The target is the bacterial molybdopterin synthase sulfur carrier subunit: MTRVAFLIPAALRPLAEGRSRLHVDVPRGSPSLGEALDALWALYPGIRDRVLTEQGEVRPHVNVFVGTESSRWSGGLATPVPEGAEISILPAVSGG

The starting antibody Fv, with each chain numbered sequentially: VH: QVQLQESGPGLVKPSETLSLTCTVSGFSITGYEWHWVRQAPGKGLEWLGVIDPSGAANYNTPFTSRLTISVDTSKNQFSLKLSSVTAADTAVYYCARGDERGNYHWGQGTLVTVSS VL: EIVLTQSPDFQSVTPKEKVTITCRASQSIDDDLHWYQQKPDQSPKLLIKHASELQSGIPSRFSGSGSGTDFTLTINSLEAEDAATYYCQQDGKDPLTFGQGTKLEIK

In silico complex, binder last:
Amino acid sequence: MTRVAFLIPAALRPLAEGRSRLHVDVPRGSPSLGEALDALWALYPGIRDRVLTEQGEVRPHVNVFVGTESSRWSGGLATPVPEGAEISILPAVSGG
Amino acid sequence: QVQLQESGPGLVKPSETLSLTCTVSGFSITGYEWHWVRQAPGKGLEWLGVIDPSGAANYNTPFTSRLTISVDTSKNQFSLKLSSVTAADTAVYYCARGDERGNYHWGQGTLVTVSS
Amino acid sequence: EIVLTQSPDFQSVTPKEKVTITCRASQSIDDDLHWYQQKPDQSPKLLIKHASELQSGIPSRFSGSGSGTDFTLTINSLEAEDAATYYCQQDGKDPLTFGQGTKLEIK
Repeated sequence: MTRVAFLIPAALRPLAEGRSRLHVDVPRGSPSLGEALDALWALYPGIRDRVLTEQGEVRPHVNVFVGTESSRWSGGLATPVPEGAEISILPAVSGG
Repeated sequence: QVQLQESGPGLVKPSETLSLTCTVSGFSITGYEWHWVRQAPGKGLEWLGVIDPSGAANYNTPFTSRLTISVDTSKNQFSLKLSSVTAADTAVYYCARGDERGNYHWGQGTLVTVSS
Repeated sequence: EIVLTQSPDFQSVTPKEKVTITCRASQSIDDDLHWYQQKPDQSPKLLIKHASELQSGIPSRFSGSGSGTDFTLTINSLEAEDAATYYCQQDGKDPLTFGQGTKLEIK
């Protein structure tokens, strides 16, 4: 099990019982971001379509961070997620 | 250094709209979540709401009908409008930057008095 | 809404004594609990985040512990400058909420 925290933006909190932080145990010892997100969807399935396309890719207007690094620059859904990582889901705005 | 500066009228008449602006320097406003918190004299701290980089806002329940939080990225500012104020809205108003992990950076606060 | 209840509301304390302030959450917030010090006419100052992480520049006499619903702020050897009001705050679930505050005074 790898314990992670998901940081949920204001726009998605209604889909997560109003939680701004979700502490989740991922059933893997060394998960990828994709596997960590699968654990999130299992608990809050409404969030998945706001983050991923039907093809399973992160939407162009959504950034997913592992710690302070955008997953776009660190391997996408293959990005390694260490124990205790914070995973931020943020809408991408211009410049950011 | 991140600096947050609240500004607006210090005196507002009952039934009017309280309007405050938070000016951010040192960081782009689009990178974080931005909060308003208030504290009535002699009382505790009360969270009003937050706005995220997309412009989506979430308000504390008692304020949903009266409160608007907005962003102006061209001025690196976010703002608060609270309508139909009464004396109960007299407070020091703080703006704050929300960080990824509970790192809140607070402004100095500005007192707003609601009085005739 | 997650209610944070602090105890005590007020305490008058002799310098050099140990002070303990508790904060109880109405439901589990894991470690998403932060402690602030506020002196008159000042904005709140973050002391401890995530229940136990002491912030840079904060004296080591301050410490925090707890998780879930029961949290404690400890001042091991109170100094005169520690006279202030202390608040716990949670950010695990909107709306963000604060405890009602604990005022410490020096005898």

Every structure and binding outcome here is a computational prediction rather than a measurement.

## Variant 1: heavy-chain Glu33Asp

Heavy-chain Glu33, in CDR-H1, forms a salt bridge with target Arg13. Introduced into the starting design, our first parent, Glu33Asp produces a predicted loss in binding. No reliable bound structure emerges. Aspartate keeps the charge but is one methylene shorter, so reach probably matters here. Glu33 stays.

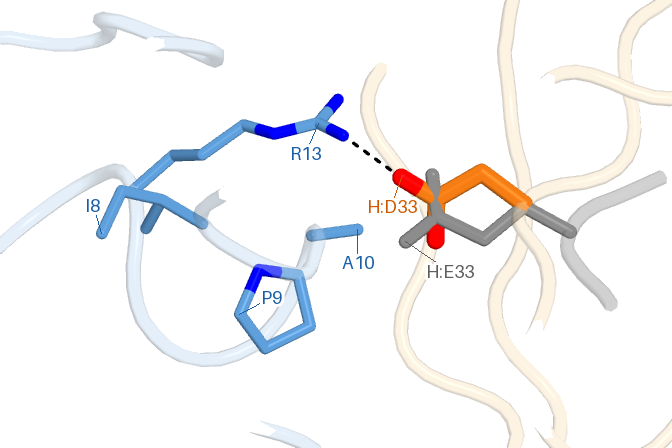
Heavy-chain Glu33Asp near target Ala10 and Arg13, with the old side chain gray, the new one orange and target residues blue. Dashes in these pictures mark polar contacts in a single prediction; the text follows the consensus of the predictions, so the two can differ.

## Variant 2: heavy-chain Thr30Leu/light-chain Lys93Gln

Heavy-chain Thr30 rests on target Val93, and light-chain Lys93 lies against target Gly18 and Arg19. According to the prediction, the two changes make the binder no better or worse at holding the target.

Leu30 only grazes Val93, while Gln93 keeps its neighbours and adds a hydrogen bond to the target Glu17 backbone. The changes may offset each other, or both may matter little. Neither is kept.

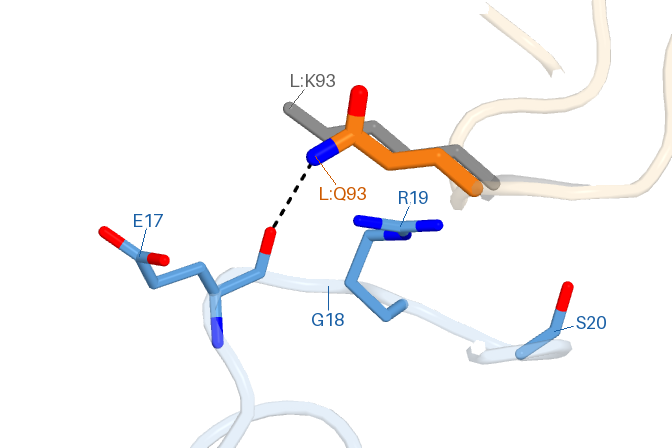
Light-chain Lys93Gln beside target Glu17, Gly18 and Arg19.

## Variant 3: light-chain Asp94Gly

Light-chain Asp94, in CDR-L3, forms a salt bridge with target Arg13 and a backbone-to-backbone hydrogen bond with target Gly18. The Asp94Gly variant is predicted to be a weaker binder than the parent. Its contacts are uncertain, but glycine removes the charge and may also loosen the loop. Asp94 stays.

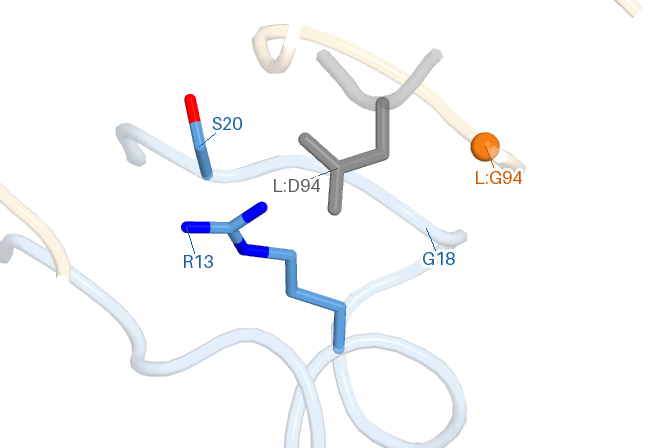
Light-chain Asp94Gly with target Arg13, Gly18 and Ser20.

## Variant 4: light-chain Gly92Asn

Light-chain Gly92, also in CDR-L3, hydrogen-bonds through its backbone to target Arg19, Ser20 and Arg21. Introduced into the parent, Gly92Asn produces a large gain in predicted binding.

Asn92 keeps the bonds to Ser20 and Arg21. Elsewhere, heavy-chain Asp52 gains a hydrogen bond to the target Ala10 backbone, and heavy-chain Arg101 loses its salt bridge with target Glu86. These contacts hardly explain so large a gain; perhaps the less flexible residue steadies the backbone pairing. This variant becomes the parent.

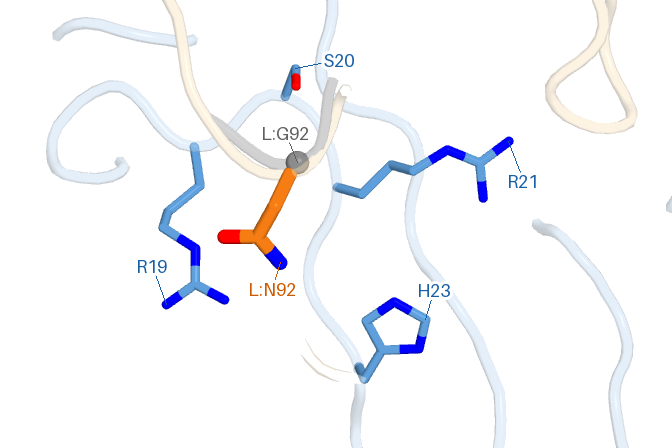
Light-chain Gly92Asn alongside target Arg19, Ser20 and Arg21.

## Variant 5: heavy-chain Asp52Glu

Heavy-chain Asp52, in CDR-H2, touches target Pro9 and Ala10 and hydrogen-bonds to the backbone of Ala10 and Ala11, at the start of a helix. According to the prediction, Asp52Glu makes the binder worse at holding the target.

Glu52 keeps those hydrogen bonds. Although CDR-H3 gains contacts, the heavy chain loses packing against target Pro91 and Val93, suggesting that the longer side chain shifts the fit. Asp52 stays.

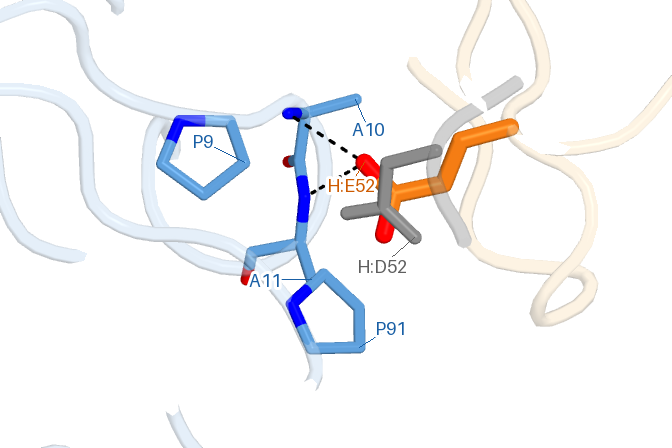
Heavy-chain Asp52Glu with target Pro9, Ala10, Ala11 and Pro91.

## Variant 6: heavy-chain Asp52Tyr

Tyrosine now replaces the same aspartate beside target Pro9, Ala10 and Ala11. This variant is predicted to be a far weaker binder than the parent, and it cannot be placed on the target with confidence. A bulky, neutral ring probably suits the start of the helix poorly compared with a small carboxylate. The change is dropped.

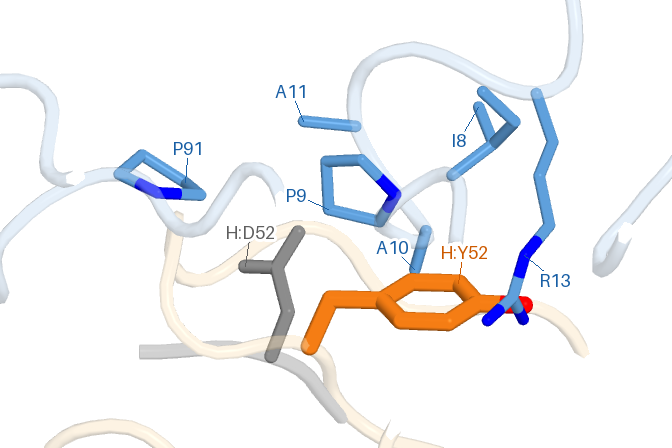
Heavy-chain Asp52Tyr, laid onto the parent's pose, near target Pro9, Ala10 and Ala11.

## Variant 7: light-chain Asp32Asn/Lys93Tyr

Light-chain Asp32, in CDR-L1, sits against target Arg21 and His23 and hydrogen-bonds to the histidine. Light-chain Lys93 touches target Arg19. Introduced into the parent, Asp32Asn/Lys93Tyr produces a large loss in predicted binding.

There is no dependable structure to inspect. Losing the negative charge beside Arg21 is a plausible cause, but the added bulk at position 93 could also contribute. Neither change is kept.

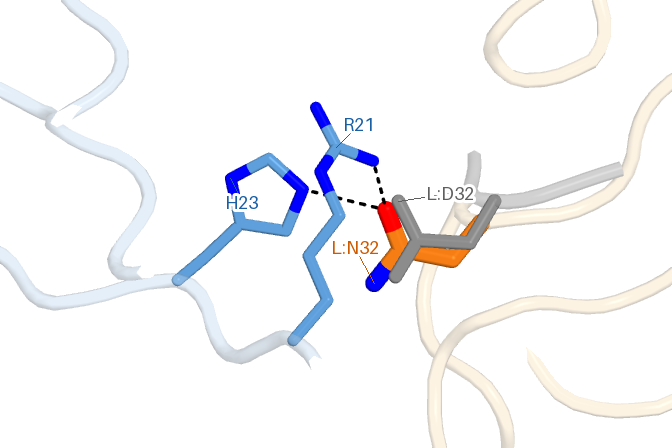
Light-chain Asp32Asn facing target Arg21 and His23.

## Variant 8: light-chain Asp32Glu

Here light-chain Asp32 changes alone, keeping its charge beside target Arg21 and His23. According to the prediction, Asp32Glu makes the binder much worse at holding the target. The bound arrangement is unresolved, but charge alone is apparently insufficient: the site seems to need aspartate's short reach. Asp32 stays.

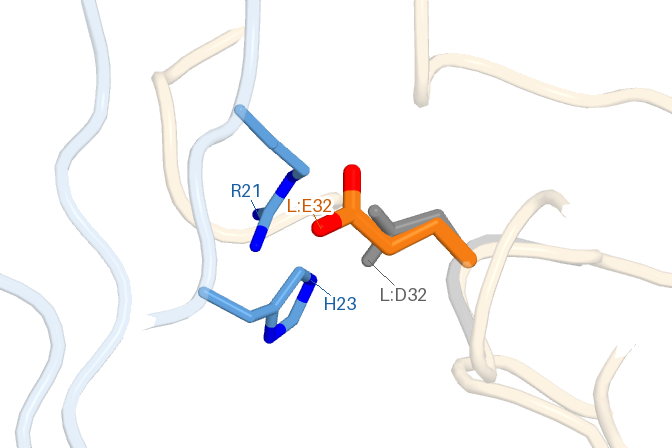
Light-chain Asp32Glu, laid onto the parent's pose, with target Arg21 and His23.

## Variant 9: heavy-chain Tyr32Phe

Heavy-chain Tyr32, in CDR-H1, only brushes target Leu90. The Tyr32Phe variant is predicted to bind about as well as the parent. Phe32 makes no consistent target contact, so the missing hydroxyl probably contributes little. The parent is unchanged.

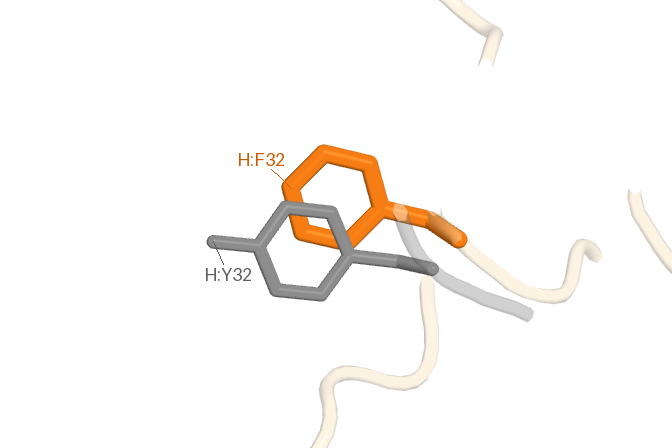
Heavy-chain Tyr32Phe, with no target residue close enough to draw.

## Variant 10: heavy-chain Asp52Ser/Gly102Tyr

Heavy-chain Asp52 bonds to the backbone of target Ala10 and Ala11, while Gly102, in CDR-H3, scarcely reaches target Arg21. Introduced into the parent, Asp52Ser/Gly102Tyr produces a large predicted loss in binding.

Modelling gives no trustworthy complex. Serine may fail to replace the carboxylate's bonds, or tyrosine may not fit where glycine does; the two effects cannot be separated. Both changes are dropped.

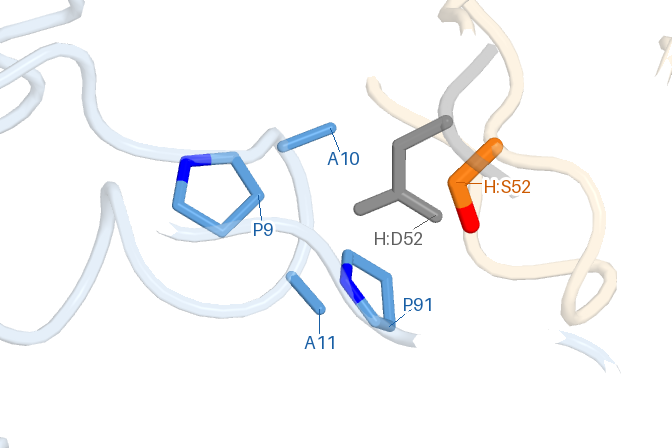
Heavy-chain Asp52Ser near target Pro9, Ala10, Ala11 and Pro91.

## Variant 11: heavy-chain Glu100Leu

In the current parent, heavy-chain Glu100 of CDR-H3 lies against target Thr68. According to the prediction, Glu100Leu makes the binder better at holding the target.

Leu100 meets target Leu7 and Leu90, and its backbone hydrogen-bonds to target Arg21. Neighbouring heavy-chain Arg101 gains contact with target Leu7 and Glu86 and a hydrogen bond to the target Gly67 backbone. Leucine probably suits this nonpolar patch better than a charge that is costly to bury. This variant becomes the parent.

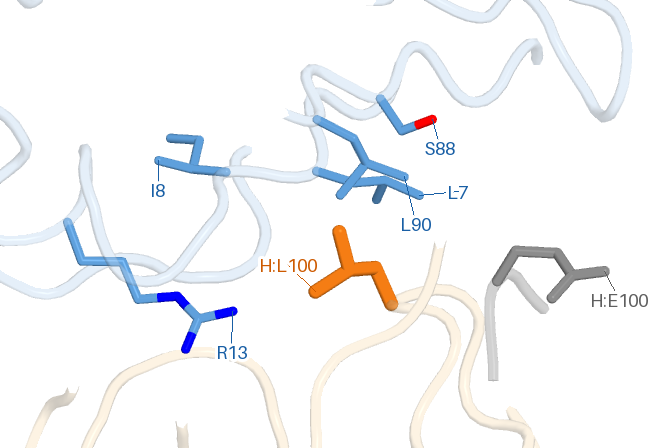
Heavy-chain Glu100Leu near target Leu7 and Leu90, with the old binder laid onto the new pose.

## Variant 12: heavy-chain Ser54Asp/Arg101Leu

Heavy-chain Ser54, in CDR-H2, touches target Pro91. Heavy-chain Arg101 lies on target Leu7, forms a salt bridge with Glu86, and hydrogen-bonds to Ser88 and the Gly67 backbone. The Ser54Asp/Arg101Leu variant is predicted to be a weaker binder than the parent.

Asp54 still touches Pro91, and Leu101 touches Leu7 and Glu86, but arginine's polar bonds are gone. Heavy-chain Asp52 also loses contacts with target Ala10 and Ala11, perhaps disturbed by the new acid nearby. Either change could be responsible, and neither is kept.

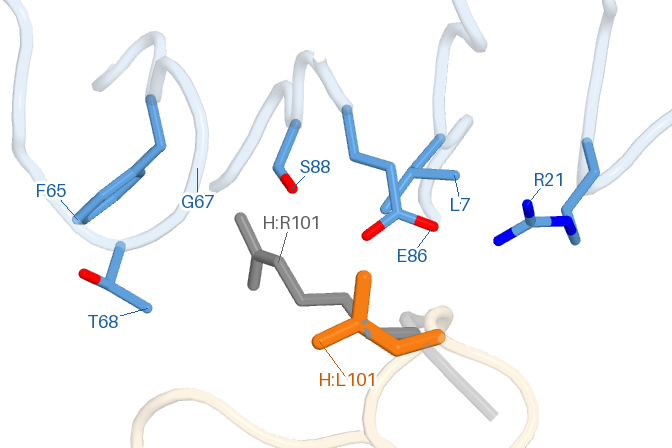
Heavy-chain Arg101Leu among target Leu7, Gly67, Glu86 and Ser88.

## Variant 13: light-chain Asp30Tyr/Asp31Asn

In CDR-L1, light-chain Asp30 forms a salt bridge with target Arg3 and rests on target His23, which light-chain Asp31 only skims. Introduced into the parent, Asp30Tyr/Asp31Asn produces a gain in predicted binding.

Tyr30 gives up the salt bridge but stays against His23, and Asn31 remains peripheral. An aromatic ring may cover the histidine better, or the loop may benefit from carrying less negative charge. The credit belongs to the pair, and this variant becomes the parent.

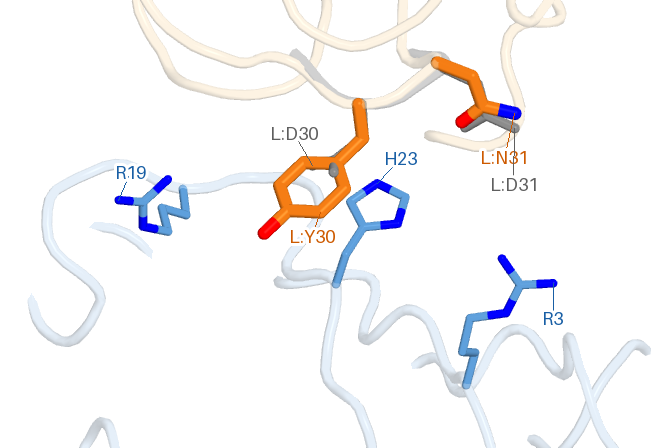
Light-chain Asp30Tyr/Asp31Asn with target Arg3, Arg19 and His23.

## Variant 14: heavy-chain Thr30Ser

Heavy-chain Thr30, in CDR-H1, contacts target Val93. According to the prediction, Thr30Ser leaves the binder about as good at holding the target. Ser30 keeps the contact, so threonine's methyl group seems dispensable. The parent retains Thr30.

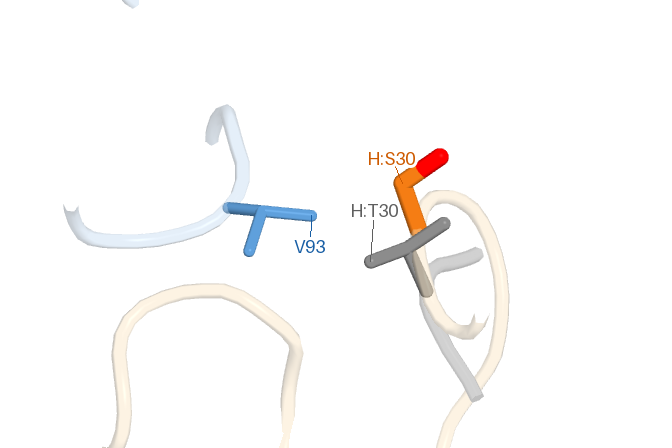
Heavy-chain Thr30Ser beside target Val93.

## Variant 15: heavy-chain Leu100Ile

Heavy-chain Leu100 sits against target Leu7, with its backbone bonded to target Arg21. The Leu100Ile variant is predicted to be a far weaker binder than the parent.

Ile100 keeps both contacts and adds target Ser88, but heavy-chain Arg101 loses its packing on Leu7 and its salt bridge with target Glu86. Branching close to the backbone may displace this neighbour, though the contacts only partly explain so large a loss. Leu100 stays.

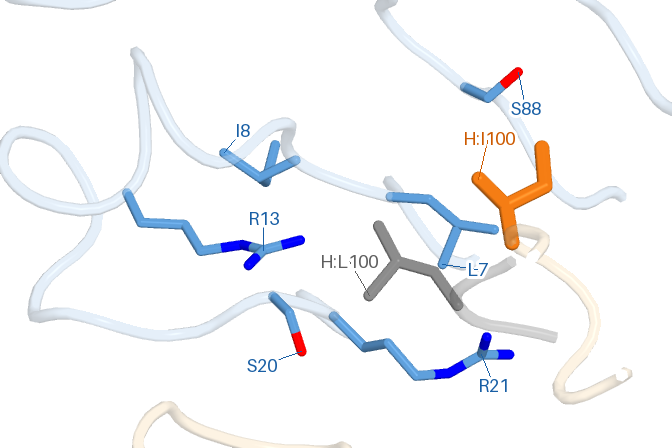
Heavy-chain Leu100Ile near target Leu7, Arg21 and Ser88.

## The resulting design

The best design is variant 13, which combines light-chain Asp30Tyr/Asp31Asn/Gly92Asn with heavy-chain Glu100Leu. It is predicted to bind far better than the start, and its interface is modelled with confidence.

Its sequence: VH: QVQLQESGPGLVKPSETLSLTCTVSGFSITGYEWHWVRQAPGKGLEWLGVIDPSGAANYNTPFTSRLTISVDTSKNQFSLKLSSVTAADTAVYYCARGDLRGNYHWGQGTLVTVSS VL: EIVLTQSPDFQSVTPKEKVTITCRASQSIYNDLHWYQQKPDQSPKLLIKHASELQSGIPSRFSGSGSGTDFTLTINSLEAEDAATYYCQQDNKDPLTFGQGTKLEIK

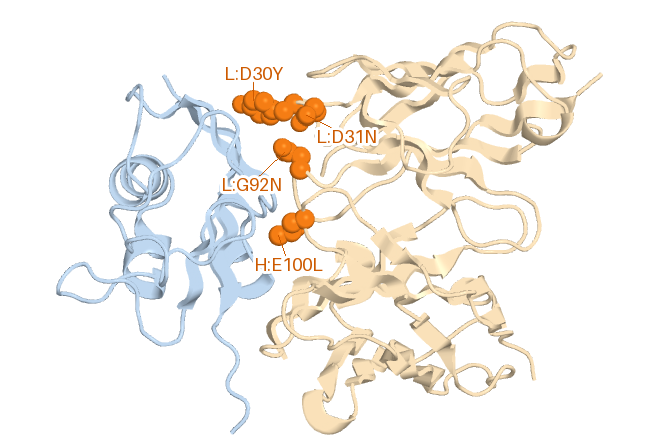
The whole final complex, with the target pale blue, the binder pale orange and side chains that differ from the start as orange spheres.

## What this target wants

The predictions favor acids of particular lengths. Heavy-chain Glu33 and light-chain Asp94 pair with target Arg13, heavy-chain Asp52 meets the start of the target helix at Ala10 and Ala11, and light-chain Asp32 engages target Arg21 and His23.

They also favor asparagine over glycine at light-chain 92, which pairs backbone to backbone with target Ser20 and Arg21; in the final model its side chain bonds to the Arg21 backbone too. Over target Leu7 they prefer leucine at heavy-chain 100, with heavy-chain Arg101 reaching target Glu86 and Gly67. Near target His23, they prefer light-chain Tyr30 and Asn31 together over two aspartates.

Heavy-chain positions 30 and 32 appear tolerant of the changes tried. The predictions argue against resizing or removing the key acids, and against isoleucine at heavy-chain 100: at these sites, even a conservative change carries a predicted cost in binding.